Designing an antibody Fv against a DUF2283 protein

This site posed a problem of mixed chemistry. The target, a DUF2283 domain-containing protein from Nostocales, presented acidic and basic side chains alongside exposed aromatic and aliphatic ones, so an antibody had to cover greasy surface without stranding charges. All structures and binding outcomes here were computed, not measured.

Target sequence: MQGKLRFEYDSSDDILYINKRPPYPEQEPAEIDYGVLARLNPTTGEIENLEILFFSKRLSQHPLVELPLIADFHFSATA

Starting heavy and light chains: VH: QVQLQQSGAELVRPGTSVKMSCKAAGYTLTGLYLGWIKQRPGHGLEWIGDIDIKWGVVNYNEKFKVKATLTADTSSVTAYMQLSSLTSEDSAIYYCTRSRRYRIEYWGQGTLVTVSA VL: DIVMTQSPSSLAMSVGQKVTLSCKSSQSFEFKDFGESLLAWYQQKPGQSPKMLVYFLSNRFSGVPDRFIGSGSGTDFTLTISSVQAEDLADYFCQQRSPLSLTFGAGTKLELK

Backbone model:
Amino acid sequence: MQGKLRFEYDSSDDILYINKRPPYPEQEPAEIDYGVLARLNPTTGEIENLEILFFSKRLSQHPLVELPLIADFHFSATA
Amino acid sequence: QVQLQQSGAELVRPGTSVKMSCKAAGYTLTGLYLGWIKQRPGHGLEWIGDIDIKWGVVNYNEKFKVKATLTADTSSVTAYMQLSSLTSEDSAIYYCTRSRRYRIEYWGQGTLVTVSA
Amino acid sequence: DIVMTQSPSSLAMSVGQKVTLSCKSSQSFEFKDFGESLLAWYQQKPGQSPKMLVYFLSNRFSGVPDRFIGSGSGTDFTLTISSVQAEDLADYFCQQRSPLSLTFGAGTKLELK
Repeated sequence: MQGKLRFEYDSSDDILYINKRPPYPEQEPAEIDYGVLARLNPTTGEIENLEILFFSKRLSQHPLVELPLIADFHFSATA
Repeated sequence: QVQLQQSGAELVRPGTSVKMSCKAAGYTLTGLYLGWIKQRPGHGLEWIGDIDIKWGVVNYNEKFKVKATLTADTSSVTAYMQLSSLTSEDSAIYYCTRSRRYRIEYWGQGTLVTVSA
Repeated sequence: DIVMTQSPSSLAMSVGQKVTLSCKSSQSFEFKDFGESLLAWYQQKPGQSPKMLVYFLSNRFSGVPDRFIGSGSGTDFTLTISSVQAEDLADYFCQQRSPLSLTFGAGTKLELK
């Protein structure tokens, strides 16, 4: 109820990072699509991080990027 | 200029463990992976896994998930690999690699491990 | 796992000749929208560590001479050396990559006649 969903784009490597929280060693990695790595909470199996290779290159062909996942969005709260 | 400095050769007995190191020079840790490649005559090059130095998260080749344990020290930009329950099949040269964007850009000099009774 | 098959296993050539090394994958690993593949080629000279030559199919790594040309599509990939030099005597490995998968071909040994 506290964090922000963080989007960080590495323009030199063309990788988009999407983080609910910082990555940590106990997470389980999963390749959910070619060039898309997720990191999963080891207890709940929920996706906490995404890494998308060739992010801008994907958009240059079509102004649409689709991933094989579903998400629920919630506003963060300030305590 | 870009340097990966691996620890020295190891002569070890079967059934023991060995731990080797790889120190990277660099200023930027985001997206920096240090990996490990095994080379033996007749078996080619085999990827063991890699570690994100900044966060300590590891990607393993499933074949090596029990044999190898990858760790890192972020402050010294050093990756470690421990090989357990050594057999003669583990005698090889082990290369440290530096990767970005899923490309292995640089290779260390290799650490020779010889498992001998 | 994607199996990478290289051919020939060895090849003897004279300086100045054109060489084409083959690498074939057991399945396609292509970004459909722009035709890119995470395929690389490495050179290993005797007693040395491997060095990157080509990444992402056809991009030459920094400092790699123009004579090294990577190409391919689908499951068929090639490394061409347009005019072999004496210093090109080495083993050559192709490699496929994804976030959690990395496999090498068995290599092609290039020898001078």

Numbering runs sequentially along each chain. Residues marked heavy or light belong to the antibody, and each variant was compared with the working design, the best so far.

1. Heavy V57A was predicted to strengthen binding and became the working design. Valine had touched target P23, Y24 and R39, whereas alanine kept only R39. The neighbouring heavy V58 gained a backbone hydrogen bond to R39, suggesting that the smaller side chain let CDR-H2 settle against that arginine.

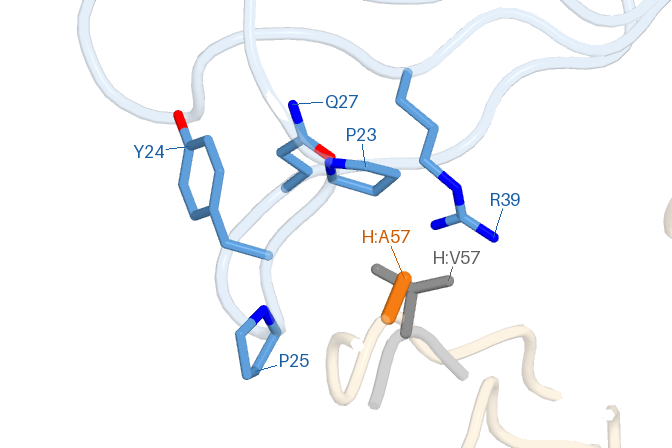
Heavy V57A near target P23, Y24 and R39, with the old side chain gray, the new one orange and target residues blue. Each close-up shows one of several predicted models, with close polar atoms joined by dashes; a bond that most other predictions lack is treated as absent in the text.

2. Heavy W55Y left computed binding about level and was not kept. Tyrosine lay against target P22 and P23 as tryptophan had. Prolines pair well with aromatic faces, and either ring apparently served.

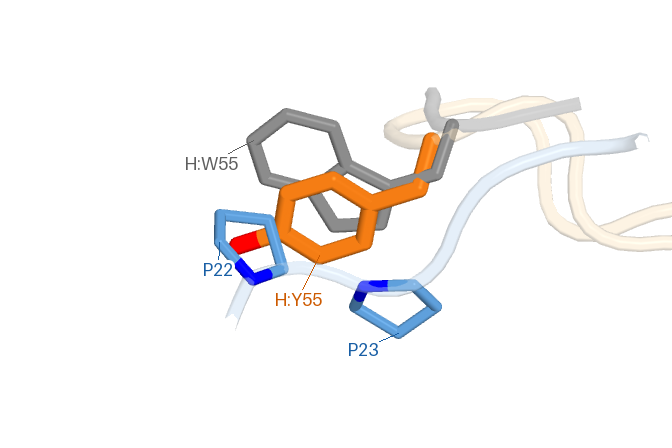
Heavy W55Y beside target P22 and P23.

3. With heavy R101Y, light R97K and light S98P together, computed binding went down. The tyrosine left target I15 for E31, L53 and F54, and the lysine traded a backbone hydrogen bond to Y34 for a salt bridge with E31. Proline, lacking serine's hydroxyl, lost the hydrogen bond to E31 and the contact with Y34. The weakened hold on Y34 may have outweighed the gains.

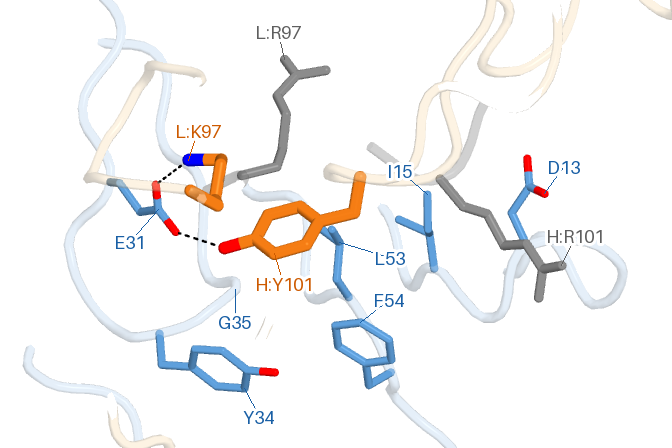
Heavy R101Y and light R97K with target I15, E31, Y34, L53 and F54.

4. Heavy Y102R was predicted to be harmful. This CDR-H3 residue still touched target L53, and its hydrogen bond to E51 became a salt bridge, but light L38 lost its packing against Y34 and L53. A charge probably suited this partly greasy spot less well than a ring.

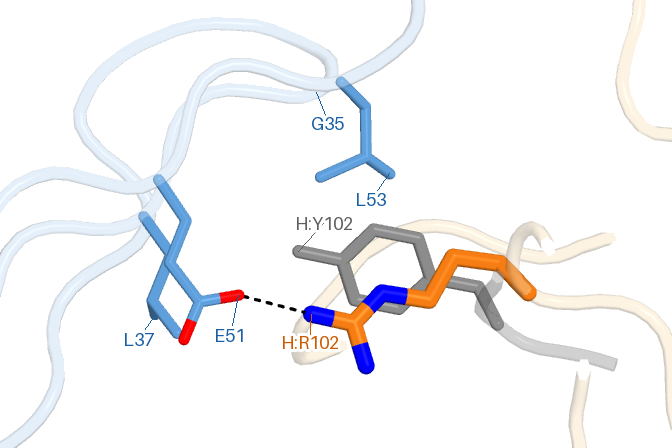
Heavy Y102R near target L37, E51 and L53.

5. Combining heavy W55V, light F34E and light L38F was predicted to weaken binding sharply. Light F34 had covered target F54, K57 and R58, yet glutamate found no lasting partner despite those positive charges. Valine gave up target P22, and the new phenylalanine gave up target Y34. Lost nonpolar cover was a plausible cause, though no substitution was isolated.

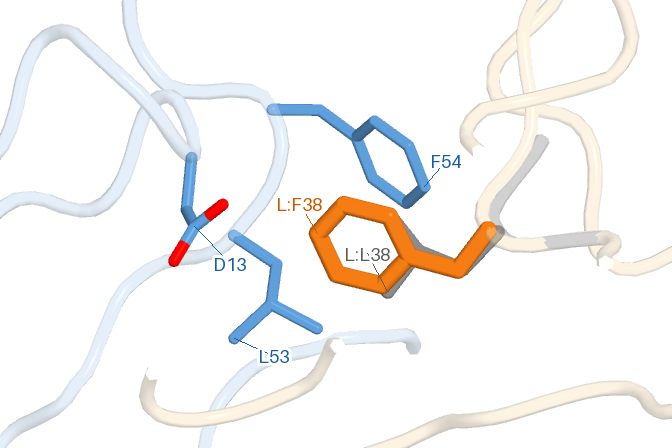
Light L38F near target D13, L53 and F54, with the old binder laid onto the new pose.

6. Computed binding fell with heavy Y102F, light E30Q and light F56Y. Without its hydroxyl, heavy 102 lost the hydrogen bond to target E51, although it kept L53 and reached I15. Light 56 left target F54 and only grazed D13, while light 30 remained marginal to Y34. Either aromatic swap could have been responsible.

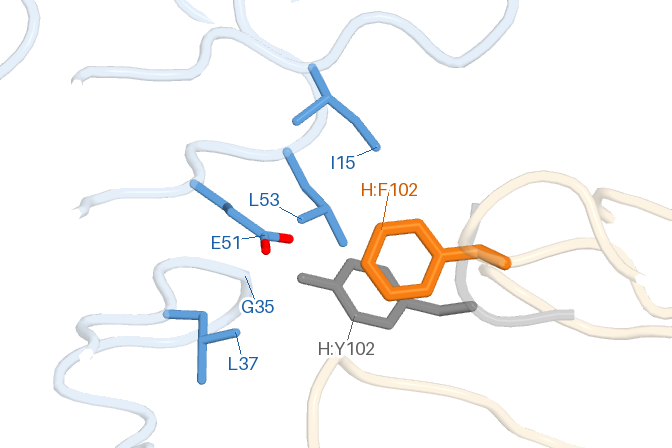
Heavy Y102F among target I15, L37, E51 and L53.

7. Heavy N59R, R100S and R101S together were predicted to be harmless but brought no gain, so the working design stayed. Heavy 100 lost its salt bridge to target D13, and heavy 59 exchanged a hydrogen bond to R39 for like-charge proximity. Heavy S101 left I15 and bonded to the D13 backbone, while heavy Y33 gained hydrogen bonds to R39 and E51, perhaps compensating.

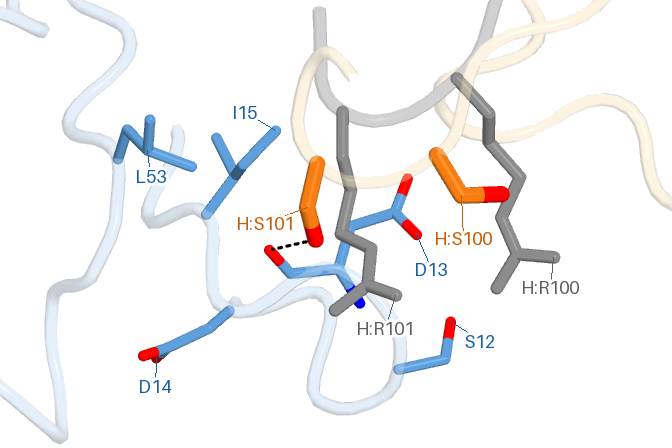
Heavy R100S and R101S near target S12, D13 and I15.

8. Light F29H, S98D and L100R sent computed binding steeply down. Histidine kept the backbone hydrogen bond to target Y34 but lost the ring packing. Aspartate put a negative charge beside target E31, where serine had hydrogen-bonded, and arginine lost leucine's contact with P29. Repulsion and poorer packing probably combined.

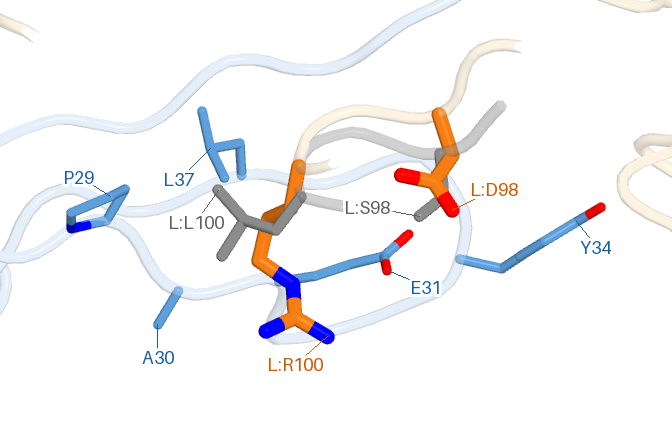
Light S98D and L100R near target P29, A30, E31, Y34 and L37.

9. Heavy N59Q was predicted to weaken binding. Asparagine had hydrogen-bonded to target R39, but the longer glutamine made no stable contact, and heavy A57 and V58 also let go of R39. Arginine in variant 7 had spared those neighbouring contacts, so the wider disengagement may have mattered more than the side-chain bond.

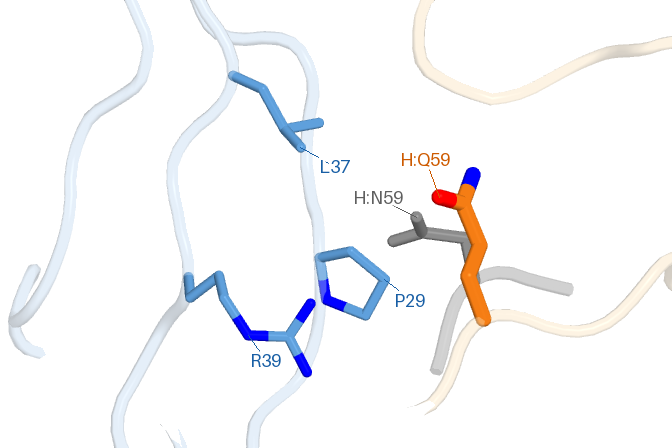
Heavy N59Q near target P29, L37 and R39.

10. The set of light F29Y, P99L and S101T was predicted to be harmful. Tyrosine added hydrogen bonds to target E31 and the G35 backbone, leucine extended proline's reach to V36 and L53, and position 101 stayed out of contact. Elsewhere, light L38 and S98 lost packing against target Y34, and heavy V58 lost its bond to R39, which may have outweighed the additions.

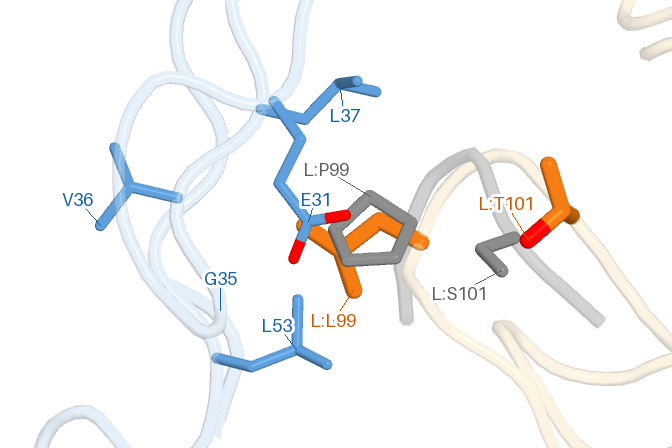
Light P99L and S101T with target E31, G35, V36, L37 and L53.

11. Computed binding went up with heavy G31K, heavy W55Y and light P99F, and all were carried forward. Where glycine had made no contact, lysine formed a salt bridge with target E8 and touched Y17. Phenylalanine kept proline's contacts with target E31, G35 and L37, added V36 and E51, and made a backbone hydrogen bond to E31. Tyrosine retained the target prolines and had been neutral alone, so the other substitutions were likelier contributors.

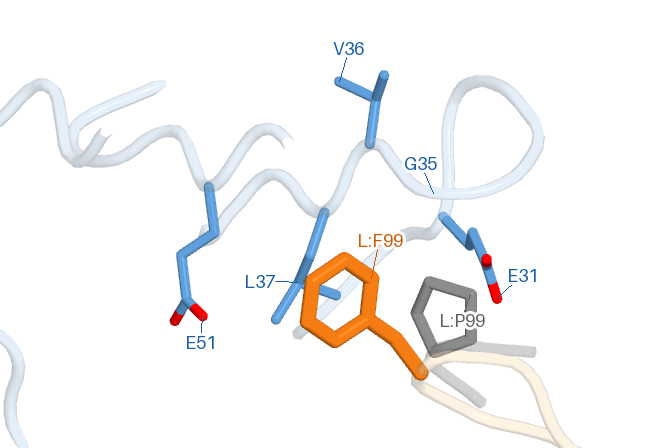
Light P99F against target E31, G35, V36, L37 and E51.

12. Heavy Y33R, light E36D and light L102A were predicted to strengthen binding and entered the working design. Their own contacts did not explain this. Arginine replaced a marginal tyrosine and sat near the like-charged target R39, aspartate lost glutamate's F54 contact and K57 salt bridge, and light 102 had no steady partner before or after. Heavy R101, however, gained hydrogen bonds along target S11, S12 and D13, so the benefit may have been indirect.

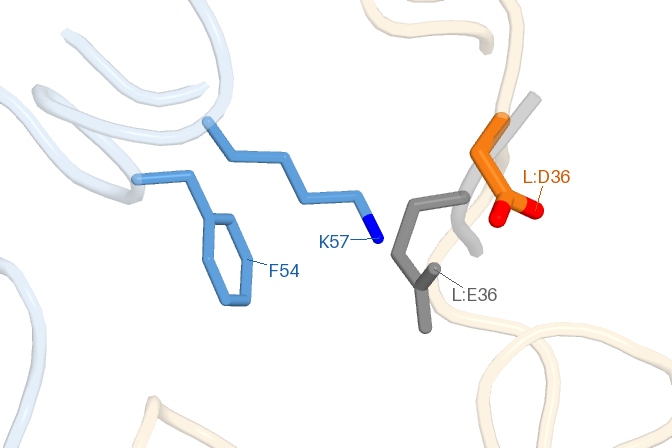
Light E36D near target F54 and K57.

13. Heavy Y55R with light D36E and S98R was predicted to weaken binding. Glutamate restored the salt bridge to target K57, and light R98 replaced serine's hydrogen bond to E31 with a salt bridge. However, heavy 55 lost target P22, and heavy R101 lost its bonds to S11 and D13. The added ion pairs apparently could not repay those losses.

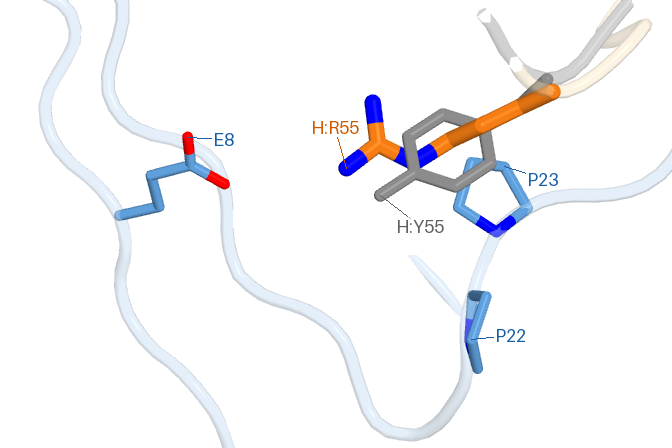
Heavy Y55R near target E8, P22 and P23.

14. Heavy K31Y made little difference to computed binding and was set aside. A hydrogen bond to target E8 replaced the salt bridge, while the ring kept D10 and added Y17. Positive charge therefore seemed dispensable here.

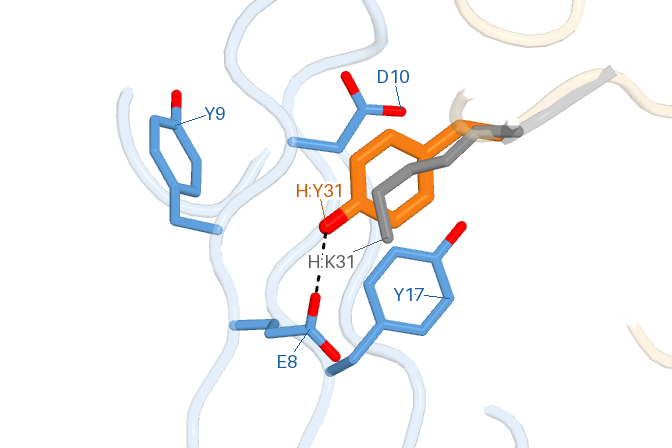
Heavy K31Y with target E8, D10 and Y17.

15. Light R97K was predicted to be harmless, without displacing the working design. Its hydrogen bond to target Y34 came from the backbone and survived the swap. This hinted that the other substitutions caused the drop in variant 3, although the background had since changed.

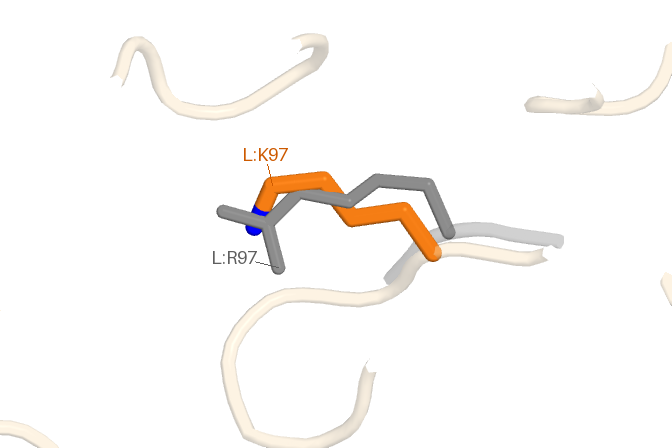
Light R97K, with no target residue close enough to be drawn.

16. With light D33I, computed binding held roughly steady, and the substitution was not adopted. Aspartate's salt bridge to target R58 gave way to packing against R58, Q61 and H62, apparently an even trade on this helical edge.

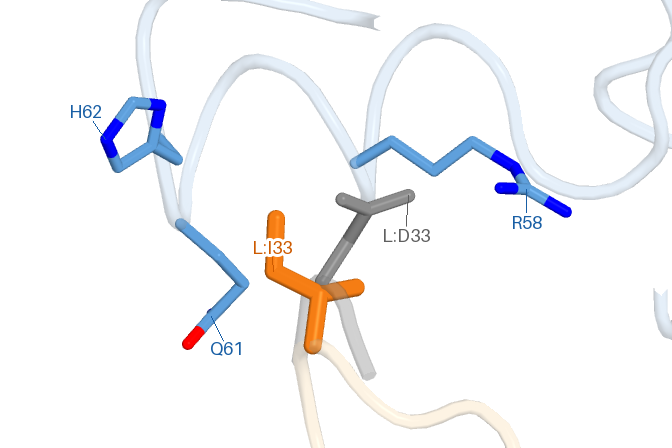
Light D33I near target R58, Q61 and H62.

The best design overall was variant 12, carrying heavy G31K, Y33R, W55Y and V57A with light E36D, P99F and L102A. It was predicted to bind far more strongly than the start, with a confidently modelled interface.

Final sequences: VH: QVQLQQSGAELVRPGTSVKMSCKAAGYTLTKLRLGWIKQRPGHGLEWIGDIDIKYGAVNYNEKFKVKATLTADTSSVTAYMQLSSLTSEDSAIYYCTRSRRYRIEYWGQGTLVTVSA VL: DIVMTQSPSSLAMSVGQKVTLSCKSSQSFEFKDFGDSLLAWYQQKPGQSPKMLVYFLSNRFSGVPDRFIGSGSGTDFTLTISSVQAEDLADYFCQQRSFLSATFGAGTKLELK

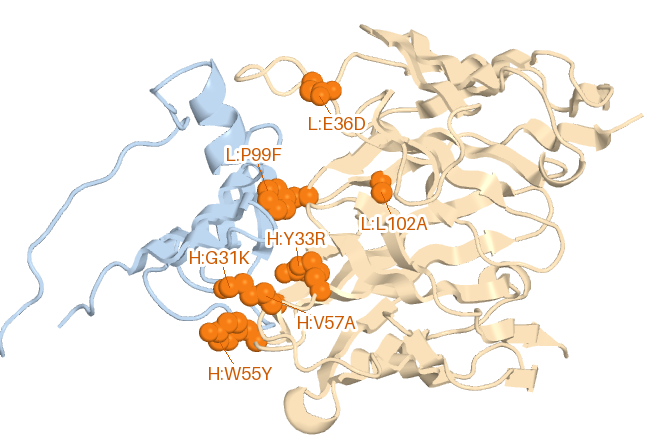
The whole final complex, with the target pale blue, the binder pale orange and side chains that differ from the start as orange spheres.

The predictions favored nonpolar cover of target Y34, L37, L53 and F54. Light F29, F31, F34, L38, F56, F99 and L100 supplied it, with a small hydroxyl side chain at light 98 bonding to target E31. On the heavy chain, they favored tyrosine at 102 against L53, an aromatic ring at 55 against the prolines, and a small residue at 57, with V58 and N59 holding R39. Lysine or tyrosine at heavy 31 served target E8 about equally, and heavy R101 bonded along the S11 to D13 loop.

The changes to avoid were arginine at heavy 102, glutamine at heavy 59 and, less certainly because they came in groups, charges replacing nonpolar contact residues or the serine beside target E31. An added salt bridge was no guarantee of better predicted binding on this surface.